The target is an AraC/XylS-type helix-turn-helix protein from Mycobacterium sp. ACS1612: MQEIVYRVLRSDQGGRLLALACQATTHPVGAAVAYIDAHLPAPLRGDALAARVCLSPSSFSRVFRETTGCGPYQYVKEARLNRARHLLDDGRCTVADAAHQVGYVSVSNFIKAFRRRFGTTPGDYANAHPFRHAS

The starting binder is a nanobody, numbered sequentially along its chain: QVQLQESGGGLVQAGGSLRLSCAASGTLFSILNMGWYRQAPGKQREWVAGIFFGGSTEYADFVKGRFTISRDNAKNTVFLQMNSLKPEDTAVYYCNRIDMPRRRALGPWGKGTQVTVSS

In silico complex, binder last:
Amino acid sequence: MQEIVYRVLRSDQGGRLLALACQATTHPVGAAVAYIDAHLPAPLRGDALAARVCLSPSSFSRVFRETTGCGPYQYVKEARLNRARHLLDDGRCTVADAAHQVGYVSVSNFIKAFRRRFGTTPGDYANAHPFRHAS
Amino acid sequence: QVQLQESGGGLVQAGGSLRLSCAASGTLFSILNMGWYRQAPGKQREWVAGIFFGGSTEYADFVKGRFTISRDNAKNTVFLQMNSLKPEDTAVYYCNRIDMPRRRALGPWGKGTQVTVSS
């Protein structure tokens, strides 16, 4: 009995069975979001994220937008900027440290993106609320 | 799916303020982008404001500087603070999940909450 089951799993259908198990155990967008949140400093390409959840790039982008309300690229950008804001609230990071910890190579680009998103520079933000550090 | 309930509307004089609430049920609220819309009598429903899952916001030009959208992920709630209200703001206000780039609602519409601004 075990040998028959072993031979079926090693057949041409084995790859298909693994793909079905991947889809059946976790919602692809939930899995992608969990991965993004855990790997913010790393390169997070849309095609690689799609592959991790067993979807084509186009299907992944569509399902991701339908679930979250924005594309995967927009999600990564928003997640990085919000993580950086949290790091600055914590008070343990310089602006440059926060930028690099969330995956920005250029501190200048980080400052521009942060200001565009939050209406203040990350430096001014970090200095404005010392009370947050006590929480 | 996410179920949404609007509240906080009422009658207010021009120049006054109201705060609308949108209570959500469901497990995914913290990753959803949310929006407020309004529909005046005889007009099409229109986007008012949106908020990304992380708290950043966008506004229609006709409400910039007067309205503020915010969210409390711990309470699964989105708010719309409306200041300096005008008679033109009279409408039924609705919240929904939003496709932020397209400013399009993604889910079914609730009953909304009536805001009436008297002159």
């Amino acid at each position: 009995m075990q040998e028959i089951v072993y031979r079926v799993l090693r057949s041409d259908q084995g790859g298909r069975l693994l793909a079905l198990a991947c889809q059946a155990t976790t919602h692809p967008v939930g899995a992608a979001v969990a991965y993004i949140d855990a790997h913010l400093p790393a390169p997070l390409r849309g095609d690689a994220l799609a592959a991790r959840v067993c979807l084509s790039p186009s299907s992944f982008s569509r399902v991701f937008r339908e679930t979250t309300g924005c594309g995967p690229y927009q999600y990564v950008k928003e997640a990085r900027l919000n993580r950086a804001r949290h790091l600055l609230d914590d008070g343990r990071c310089t602006v440059a440290d926060a930028a690099h910890q969330v995956g920005y190579v250029s501190v200048s680009n980080f400052i521009k993106a942060f200001r565009r998103r939050f209406g203040t520079t990350p430096g001014d933000y970090a200095n404005a609320h010392p009370f947050r550090h006590a929480s | 799916q996410v179920q949404l309930q609007e509240s906080g509307g009422g009658l207010v004089q021009a120049g006054g303020s109201l705060r609308l609430s949108c209570a959500a049920s469901g497990t995914l609220f913290s990753i959803l982008n949310m929006g407020w819309y309004r529909q005046a009598p005889g007009k099409q429903r229109e986007w008012v404001a949106g908020i990304f899952f992380g708290g950043s916001t966008e506004y229609a030009d006709f409400v910039k500087g007067r309205f503020t959208i915010s969210r409390d992920n711990a309470k699964n709630t989105v708010f719309l603070q409306m200041n300096s209200l005008k008679p033109e703001d009279t409408a039924v206000y609705y919240c929904n999940r939003i496709d932020m780039p397209r400013r399009r609602a993604l889910g079914p519409w609730g009953k909304g909450t009536q805001v009436t601004v008297s002159s």

The site is mostly helical. It takes in the target's Val33, the stretch from Arg65 to Thr68, a loop carrying Gly69 and Cys70, a helix bearing Gln74, Tyr75 and Glu78, and Arg117. The nanobody's CDR1 lies against Val33 and Thr68, CDR2 meets Tyr75, Glu78 and Arg117, and CDR3 runs from Arg65 across the loop.

Every structure and every effect on binding described here comes from computation, with no experiment behind it. Each design makes one swap in the template, the best design so far, and is compared with it.

What happens when CDR2's phenylalanine 53 is changed to leucine? Predicted affinity falls. The ring rests against the target's Tyr75, Glu78 and Ala79, and leucine keeps its greasiness but not its flat shape. The design cannot be placed reliably on the target, so what leucine does there is uncertain.

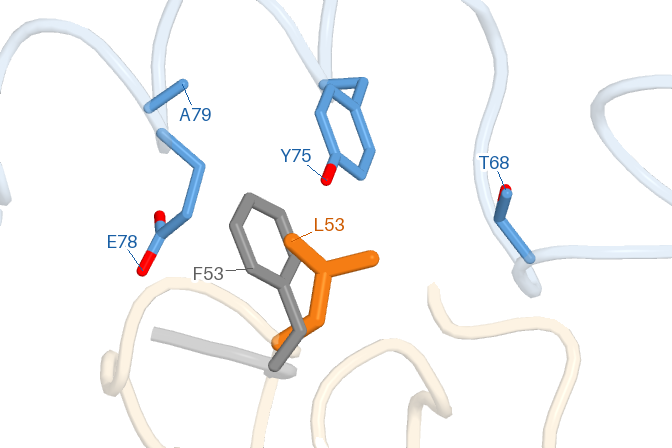
Phenylalanine 53 to leucine, laid onto the template's pose, with the old side chain gray, the new one orange and the target's Tyr75, Glu78 and Ala79 blue. These views use one predicted model apiece and draw its polar contacts as dashes; some don't hold up in repeat predictions, and the text doesn't count them.

Next door, how does glycine 54 to proline fare? The swap is predicted to be deleterious. Gly54 only grazes the target's Asn82, and the proline design has no trustworthy pose. Proline restricts the backbone, so it may deny CDR2 a shape that glycine allows.

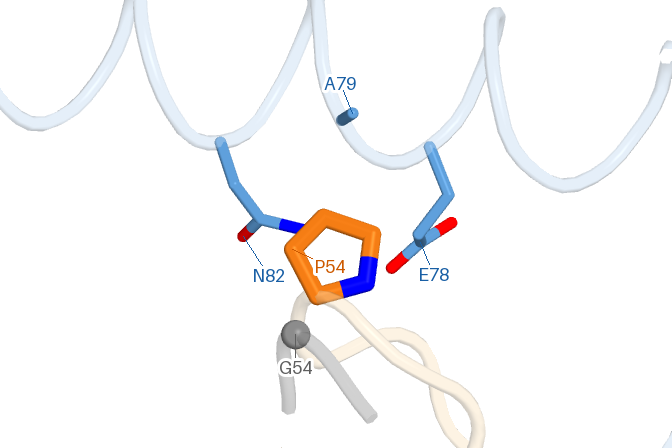
Glycine 54 to proline, laid onto the template's pose, near the target's Glu78, Ala79 and Asn82.

What about serine 56 to glutamate, further along CDR2? Predicted binding is weaker. Ser56 hydrogen bonds with the target's Glu78 and Arg117. A glutamate might suit the arginine, but it would also bring a negative charge toward Glu78 and could not donate a hydrogen bond to it. This is a guess, since the design's position is uncertain.

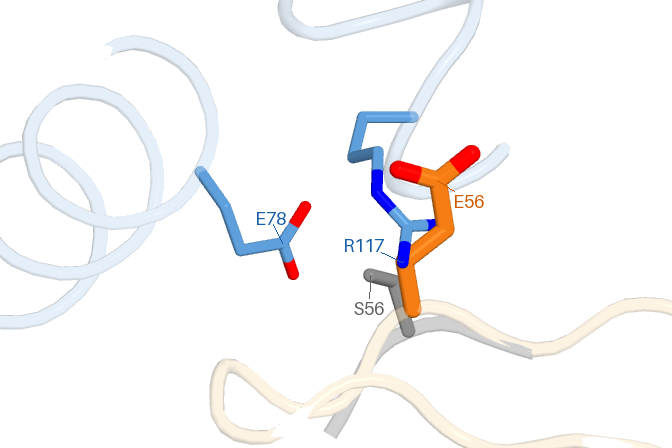
Serine 56 to glutamate, laid onto the template's pose, with the target's Glu78 and Arg117.

How does glycine 54 to arginine compare? It is predicted to be damaging, and again no dependable pose emerges. Two very different replacements have now lost to the glycine beside the target's Asn82, which suggests that this spot needs a flexible backbone, has little room, or both.

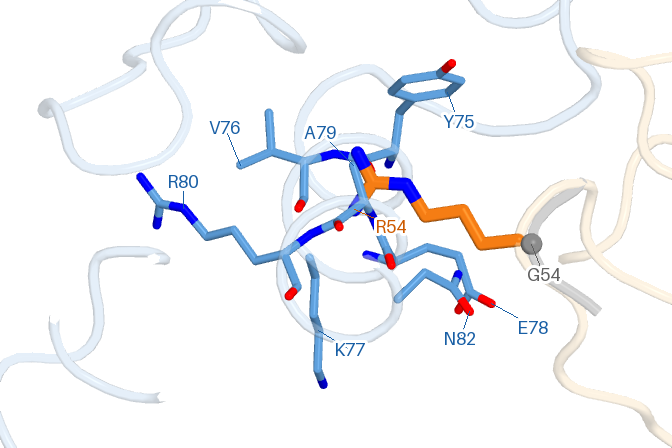
Glycine 54 to arginine, laid onto the template's pose, beside the target's residues from Tyr75 to Asn82.

Over in CDR1, what does leucine 32 to valine do? Predicted affinity rises, and this design becomes the template. Both side chains merely brush the target's Thr67 and Thr68, and the binder's Asp99 actually loses its salt bridge to the target's Arg65. The contacts do not explain the gain, though the shorter, branched valine may help CDR1 settle.

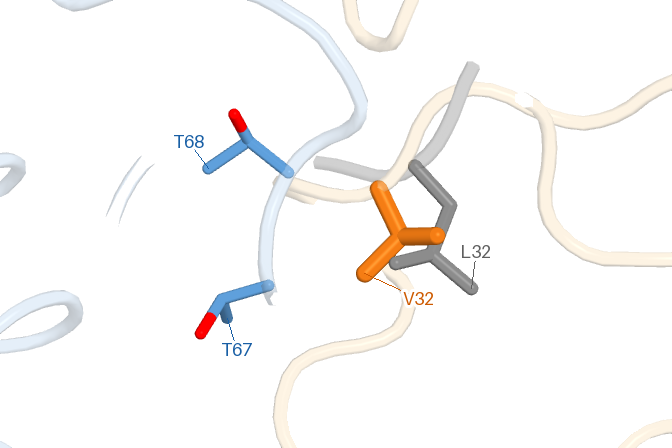
Leucine 32 to valine, with the target's Thr67 and Thr68.

With Val32 in place, what comes of phenylalanine 52 to leucine in CDR2? Predicted binding is much weaker. Phe52 lies against the target's Gln74, Glu78 and Arg117, whose long side chains offer carbon-rich flanks to a flat ring. Leucine probably covers that surface less well, but the model cannot place this design with confidence.

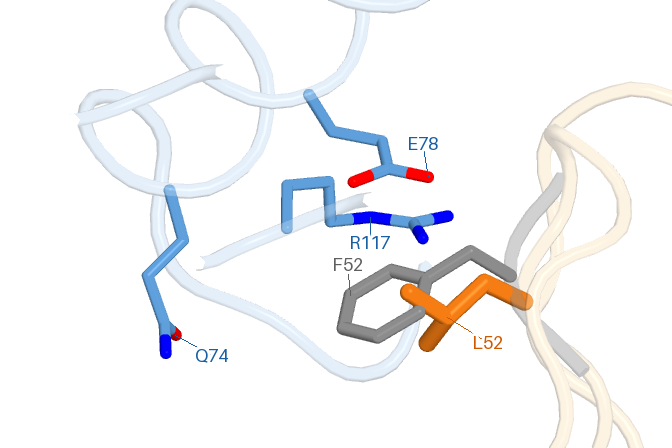
Phenylalanine 52 to leucine, with the target's Gln74, Glu78 and Arg117.

And phenylalanine 53 to aspartate? This is predicted to be strongly deleterious. The aspartate touches and hydrogen bonds with the target's Tyr75, but gives up the ring's contacts with Glu78 and Ala79. Elsewhere, the binder's Phe52 leaves Arg117, while its Asp99 regains the salt bridge to Arg65. A negative charge close to Glu78 may cost more than the new bonds return.

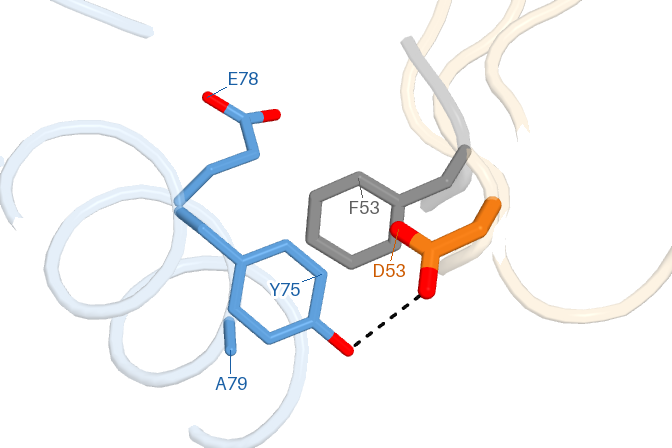
Phenylalanine 53 to aspartate, with the target's Tyr75, Glu78 and Ala79.

What is the effect of asparagine 33 to serine in CDR1? Predicted affinity drops. Both residues hydrogen bond to the backbone of the target's Thr68, through main chain and side chain alike. The binder's Ile31 gains contact with Thr67, while its Phe52 loses Arg117. The shorter serine may hold the same bonds only by shifting the nanobody, though the contacts leave the cause open.

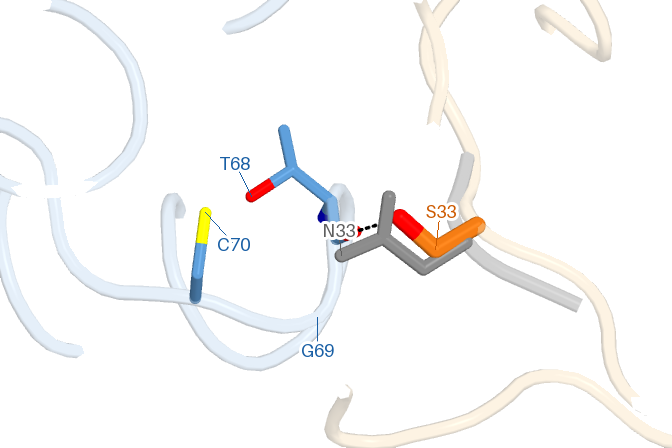
Asparagine 33 to serine, with the target's Thr68, Gly69 and Cys70.

Where does serine 56 to leucine lead? To weaker predicted binding. Leucine trades the serine's hydrogen bond with the target's Glu78 for contact with Arg117. The binder's Phe52 loses its own contact with that arginine, although its Val32 now sits against Thr68. Both glutamate and leucine are larger than serine and lack its hydroxyl, so a small hydrogen bond donor seems the best fit.

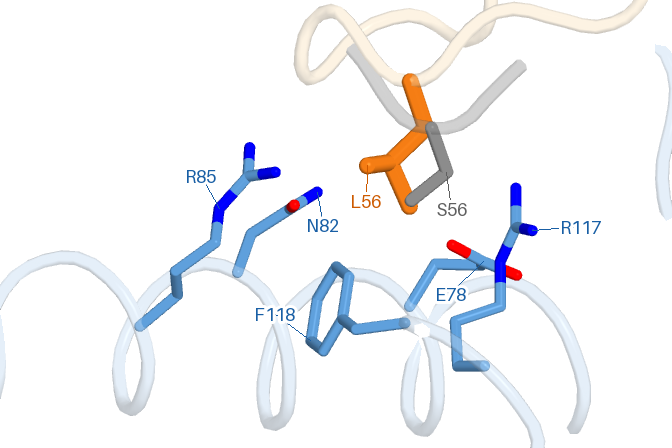
Serine 56 to leucine, with the target's Glu78, Asn82, Arg85, Arg117 and Phe118.

In CDR3, what follows from aspartate 99 to asparagine? The swap is predicted to be deleterious. In this template Asp99 has no salt bridge to lose, and both residues only skim the target's Gly69. The binder's Arg102 even moves away from the like-charged Arg65 of the target. Direct contacts do not account for the result, but the aspartate's charge may be useful at a distance between those arginines.

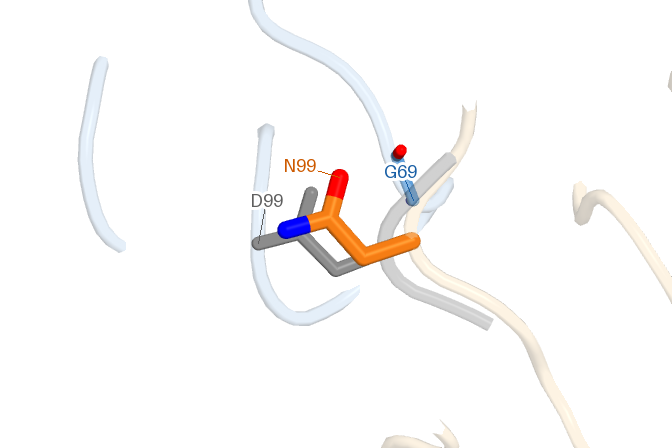
Aspartate 99 to asparagine, with the target's Gly69.

How does CDR2 respond to glycine 55 to valine? Predicted affinity falls steeply. Gly55 makes only glancing contact with the target's Arg85, and the valine design has no reliable placement. Glycine can take backbone angles that a branched residue resists, so the loop's shape may be what suffers.

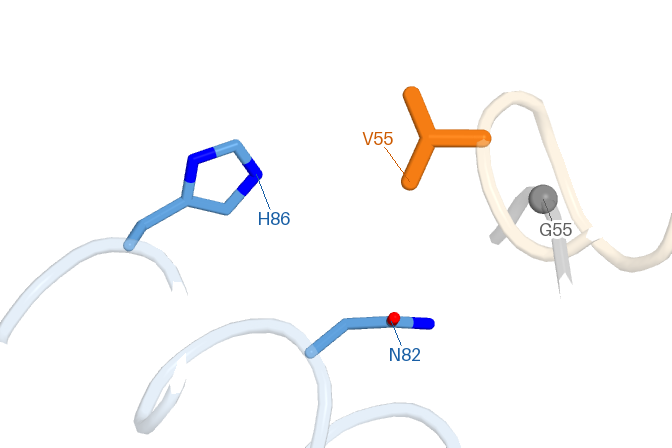
Glycine 55 to valine, with the target's Asn82 and His86.

What of phenylalanine 53 to isoleucine? It is predicted to be highly damaging. Isoleucine stays against the target's Tyr75 but lets go of Glu78 and Ala79. The binder's Phe52 slips off Arg117, while its Ile31 picks up Thr67. Taken with leucine, this suggests that hydrophobicity alone is not what position 53 needs.

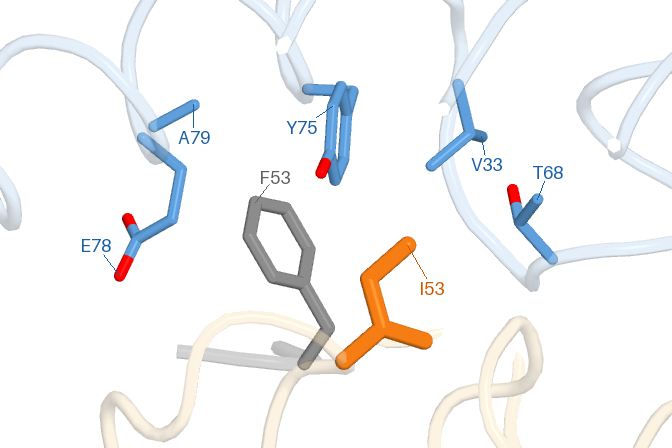
Phenylalanine 53 to isoleucine, with the target's Tyr75, Glu78 and Ala79.

What does arginine 102 to serine do in CDR3? Predicted binding is stronger, and Ser102 joins Val32 in the template. Arg102 holds a positive charge close to the target's Arg65, whereas serine is neutral and hardly reaches it. The binder's Asp99 recovers its salt bridge with Arg65, and its Pro101 now rests against the same residue. Removing the repulsion probably lets the rest of the loop engage that arginine.

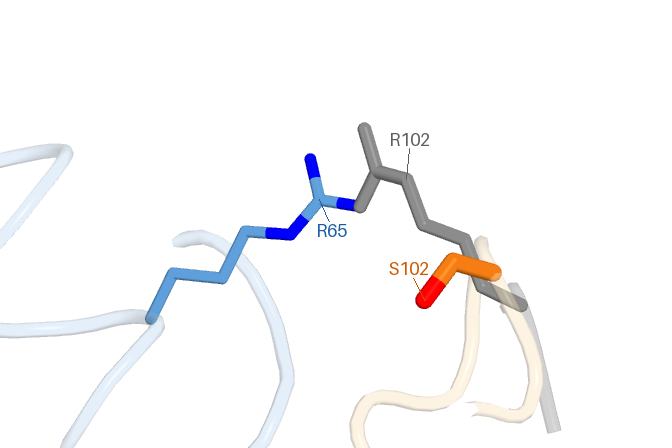
Arginine 102 to serine, with the target's Arg65.

On this template, how does phenylalanine 52 to isoleucine turn out? Predicted affinity is far lower. The ring here spans the target's Cys70, Gln74 and Glu78, and isoleucine keeps only Glu78. A compact, branched side chain apparently cannot stretch from the helix to the loop.

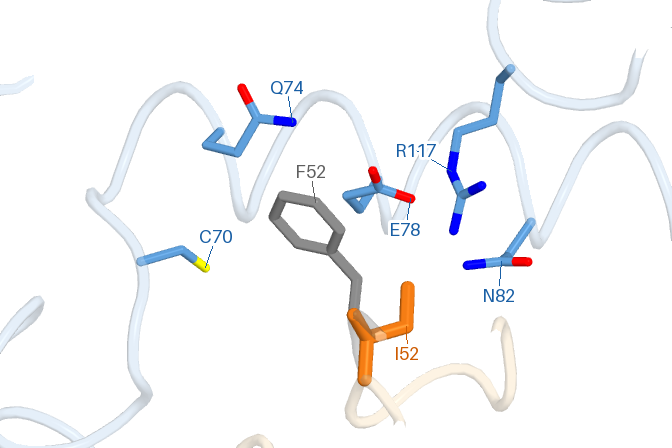
Phenylalanine 52 to isoleucine, with the target's Cys70, Gln74, Glu78 and Arg117.

What if CDR1 is changed back, valine 32 to leucine? The reversal is predicted to be deleterious, so Val32 stays. Either residue just grazes the target's Thr67 and Thr68. The contacts still offer no reason, but the preference for valine holds with either arginine or serine at position 102.

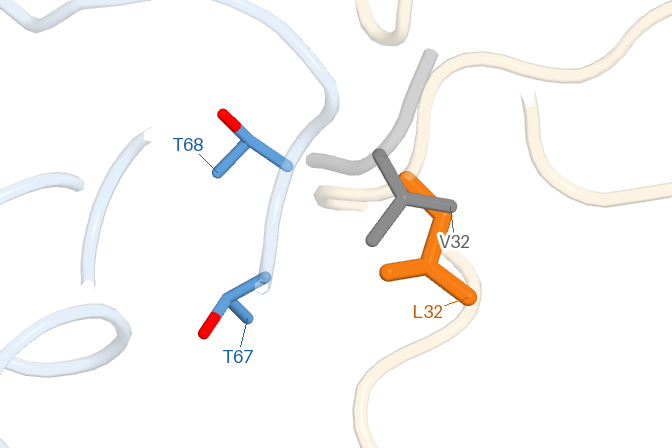
Valine 32 to leucine, with the target's Thr67 and Thr68.

How does phenylalanine 53 to asparagine fare? The swap is predicted to be advantageous, and Asn53 enters the template. Asparagine keeps contact with the target's Tyr75 and gives up Glu78 and Ala79, while the binder's Ile31 gains Val29.

Isoleucine and aspartate shed the same contacts and did badly, so the contacts alone do not separate these designs. Asparagine has aspartate's shape without its charge, and is polar where leucine and isoleucine are not, which may suit a spot between Tyr75 and the acidic Glu78. The comparison is imperfect, because the other swaps were made in earlier templates.

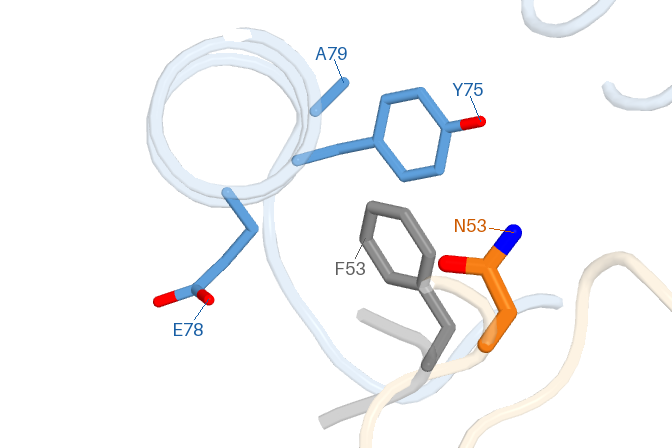
Phenylalanine 53 to asparagine, with the target's Tyr75, Glu78 and Ala79.

What happens with isoleucine 98 to tyrosine in CDR3? Predicted affinity falls sharply. Neither residue does more than brush the target's Thr68 and Gly69, yet the binder's Phe52 loses Gln74 and its Pro101 loses Arg65. The bulky ring may disturb the nanobody's own packing and so displace the residues that do meet the target.

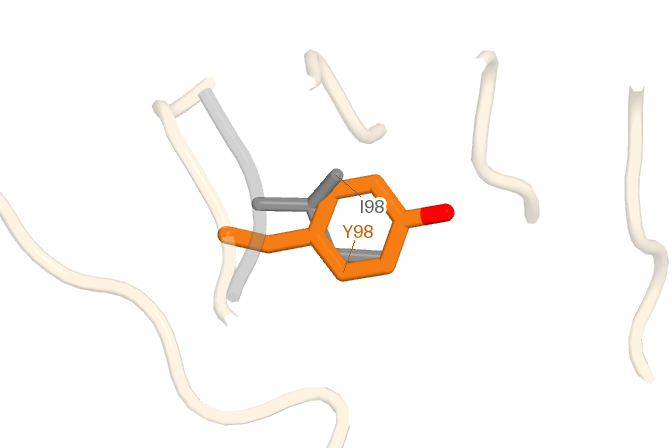
Isoleucine 98 to tyrosine, with no target residue close enough to be drawn.

With Ser102 and Asn53 present, what does phenylalanine 52 to leucine do? It is predicted to be severely damaging, and this time there is a pose to inspect. Phe52 covers the target's Cys70, Gln74, Glu78 and Arg117, while leucine reaches only Glu78. The binder's Glu58 also loses a salt bridge it has in the template with Arg117. As with isoleucine, the likely problem is that the side chain lacks the ring's breadth.

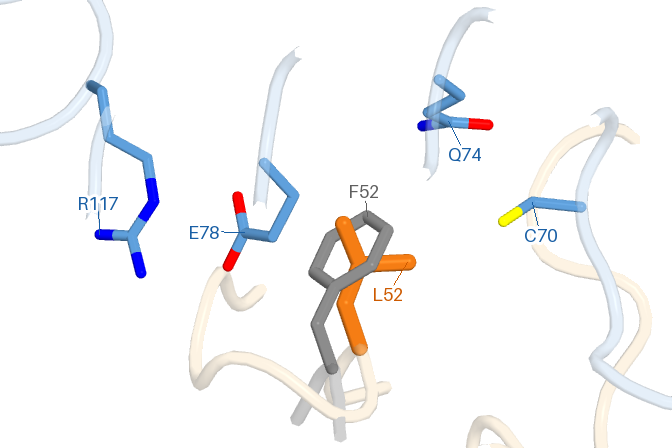
Phenylalanine 52 to leucine, with the target's Cys70, Gln74, Glu78 and Arg117.

The best design overall carries leucine 32 to valine, arginine 102 to serine and phenylalanine 53 to asparagine. Its interface is modelled with confidence, and its predicted binding is much stronger than that of the starting nanobody.

Its sequence is: QVQLQESGGGLVQAGGSLRLSCAASGTLFSIVNMGWYRQAPGKQREWVAGIFNGGSTEYADFVKGRFTISRDNAKNTVFLQMNSLKPEDTAVYYCNRIDMPSRRALGPWGKGTQVTVSS

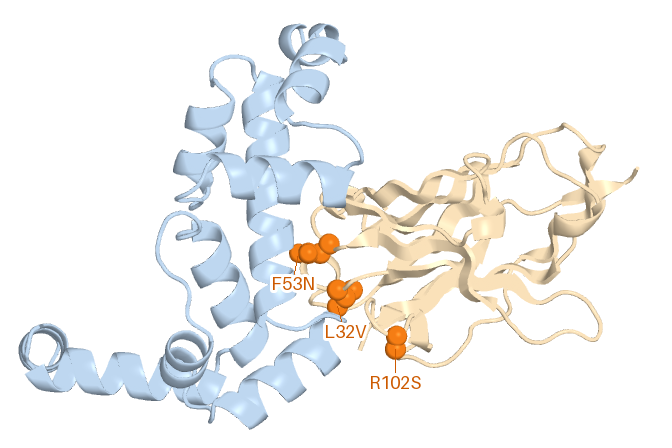
The final complex, with the target pale blue, the nanobody pale orange and the side chains that differ from the start as orange spheres.

So what does this target want from a binder? The predictions favor a broad aromatic ring at position 52, lying across the target's Cys70, Gln74, Glu78 and Arg117. Around it they favor a neutral asparagine at 53 against Tyr75, glycines at 54 and 55, and a small hydroxyl at 56 that hydrogen bonds to Glu78 and Asn82. The binder's Glu58, never varied, pairs with Arg117.

In CDR3, they favor a negative charge at 99 and a small neutral residue at 102, leaving the target's Arg65 free to meet the binder's Asp99 and Pro101. In CDR1, valine is preferred at 32 and asparagine at 33. The binder's Asn33, Arg97 and Met100 hydrogen bond to the target's backbone at Thr68, Glu66 and Gly69 respectively, while its Leu28 rests on His27 and its Ile31 on Val29, Val33 and Thr68. Of these anchoring residues, only Asn33 was varied.

The predictions argue against leucine or isoleucine at 52 or 53, acidic side chains near the target's Glu78, a positive charge beside its Arg65, and added bulk at binder positions 54, 55, 56 or 98.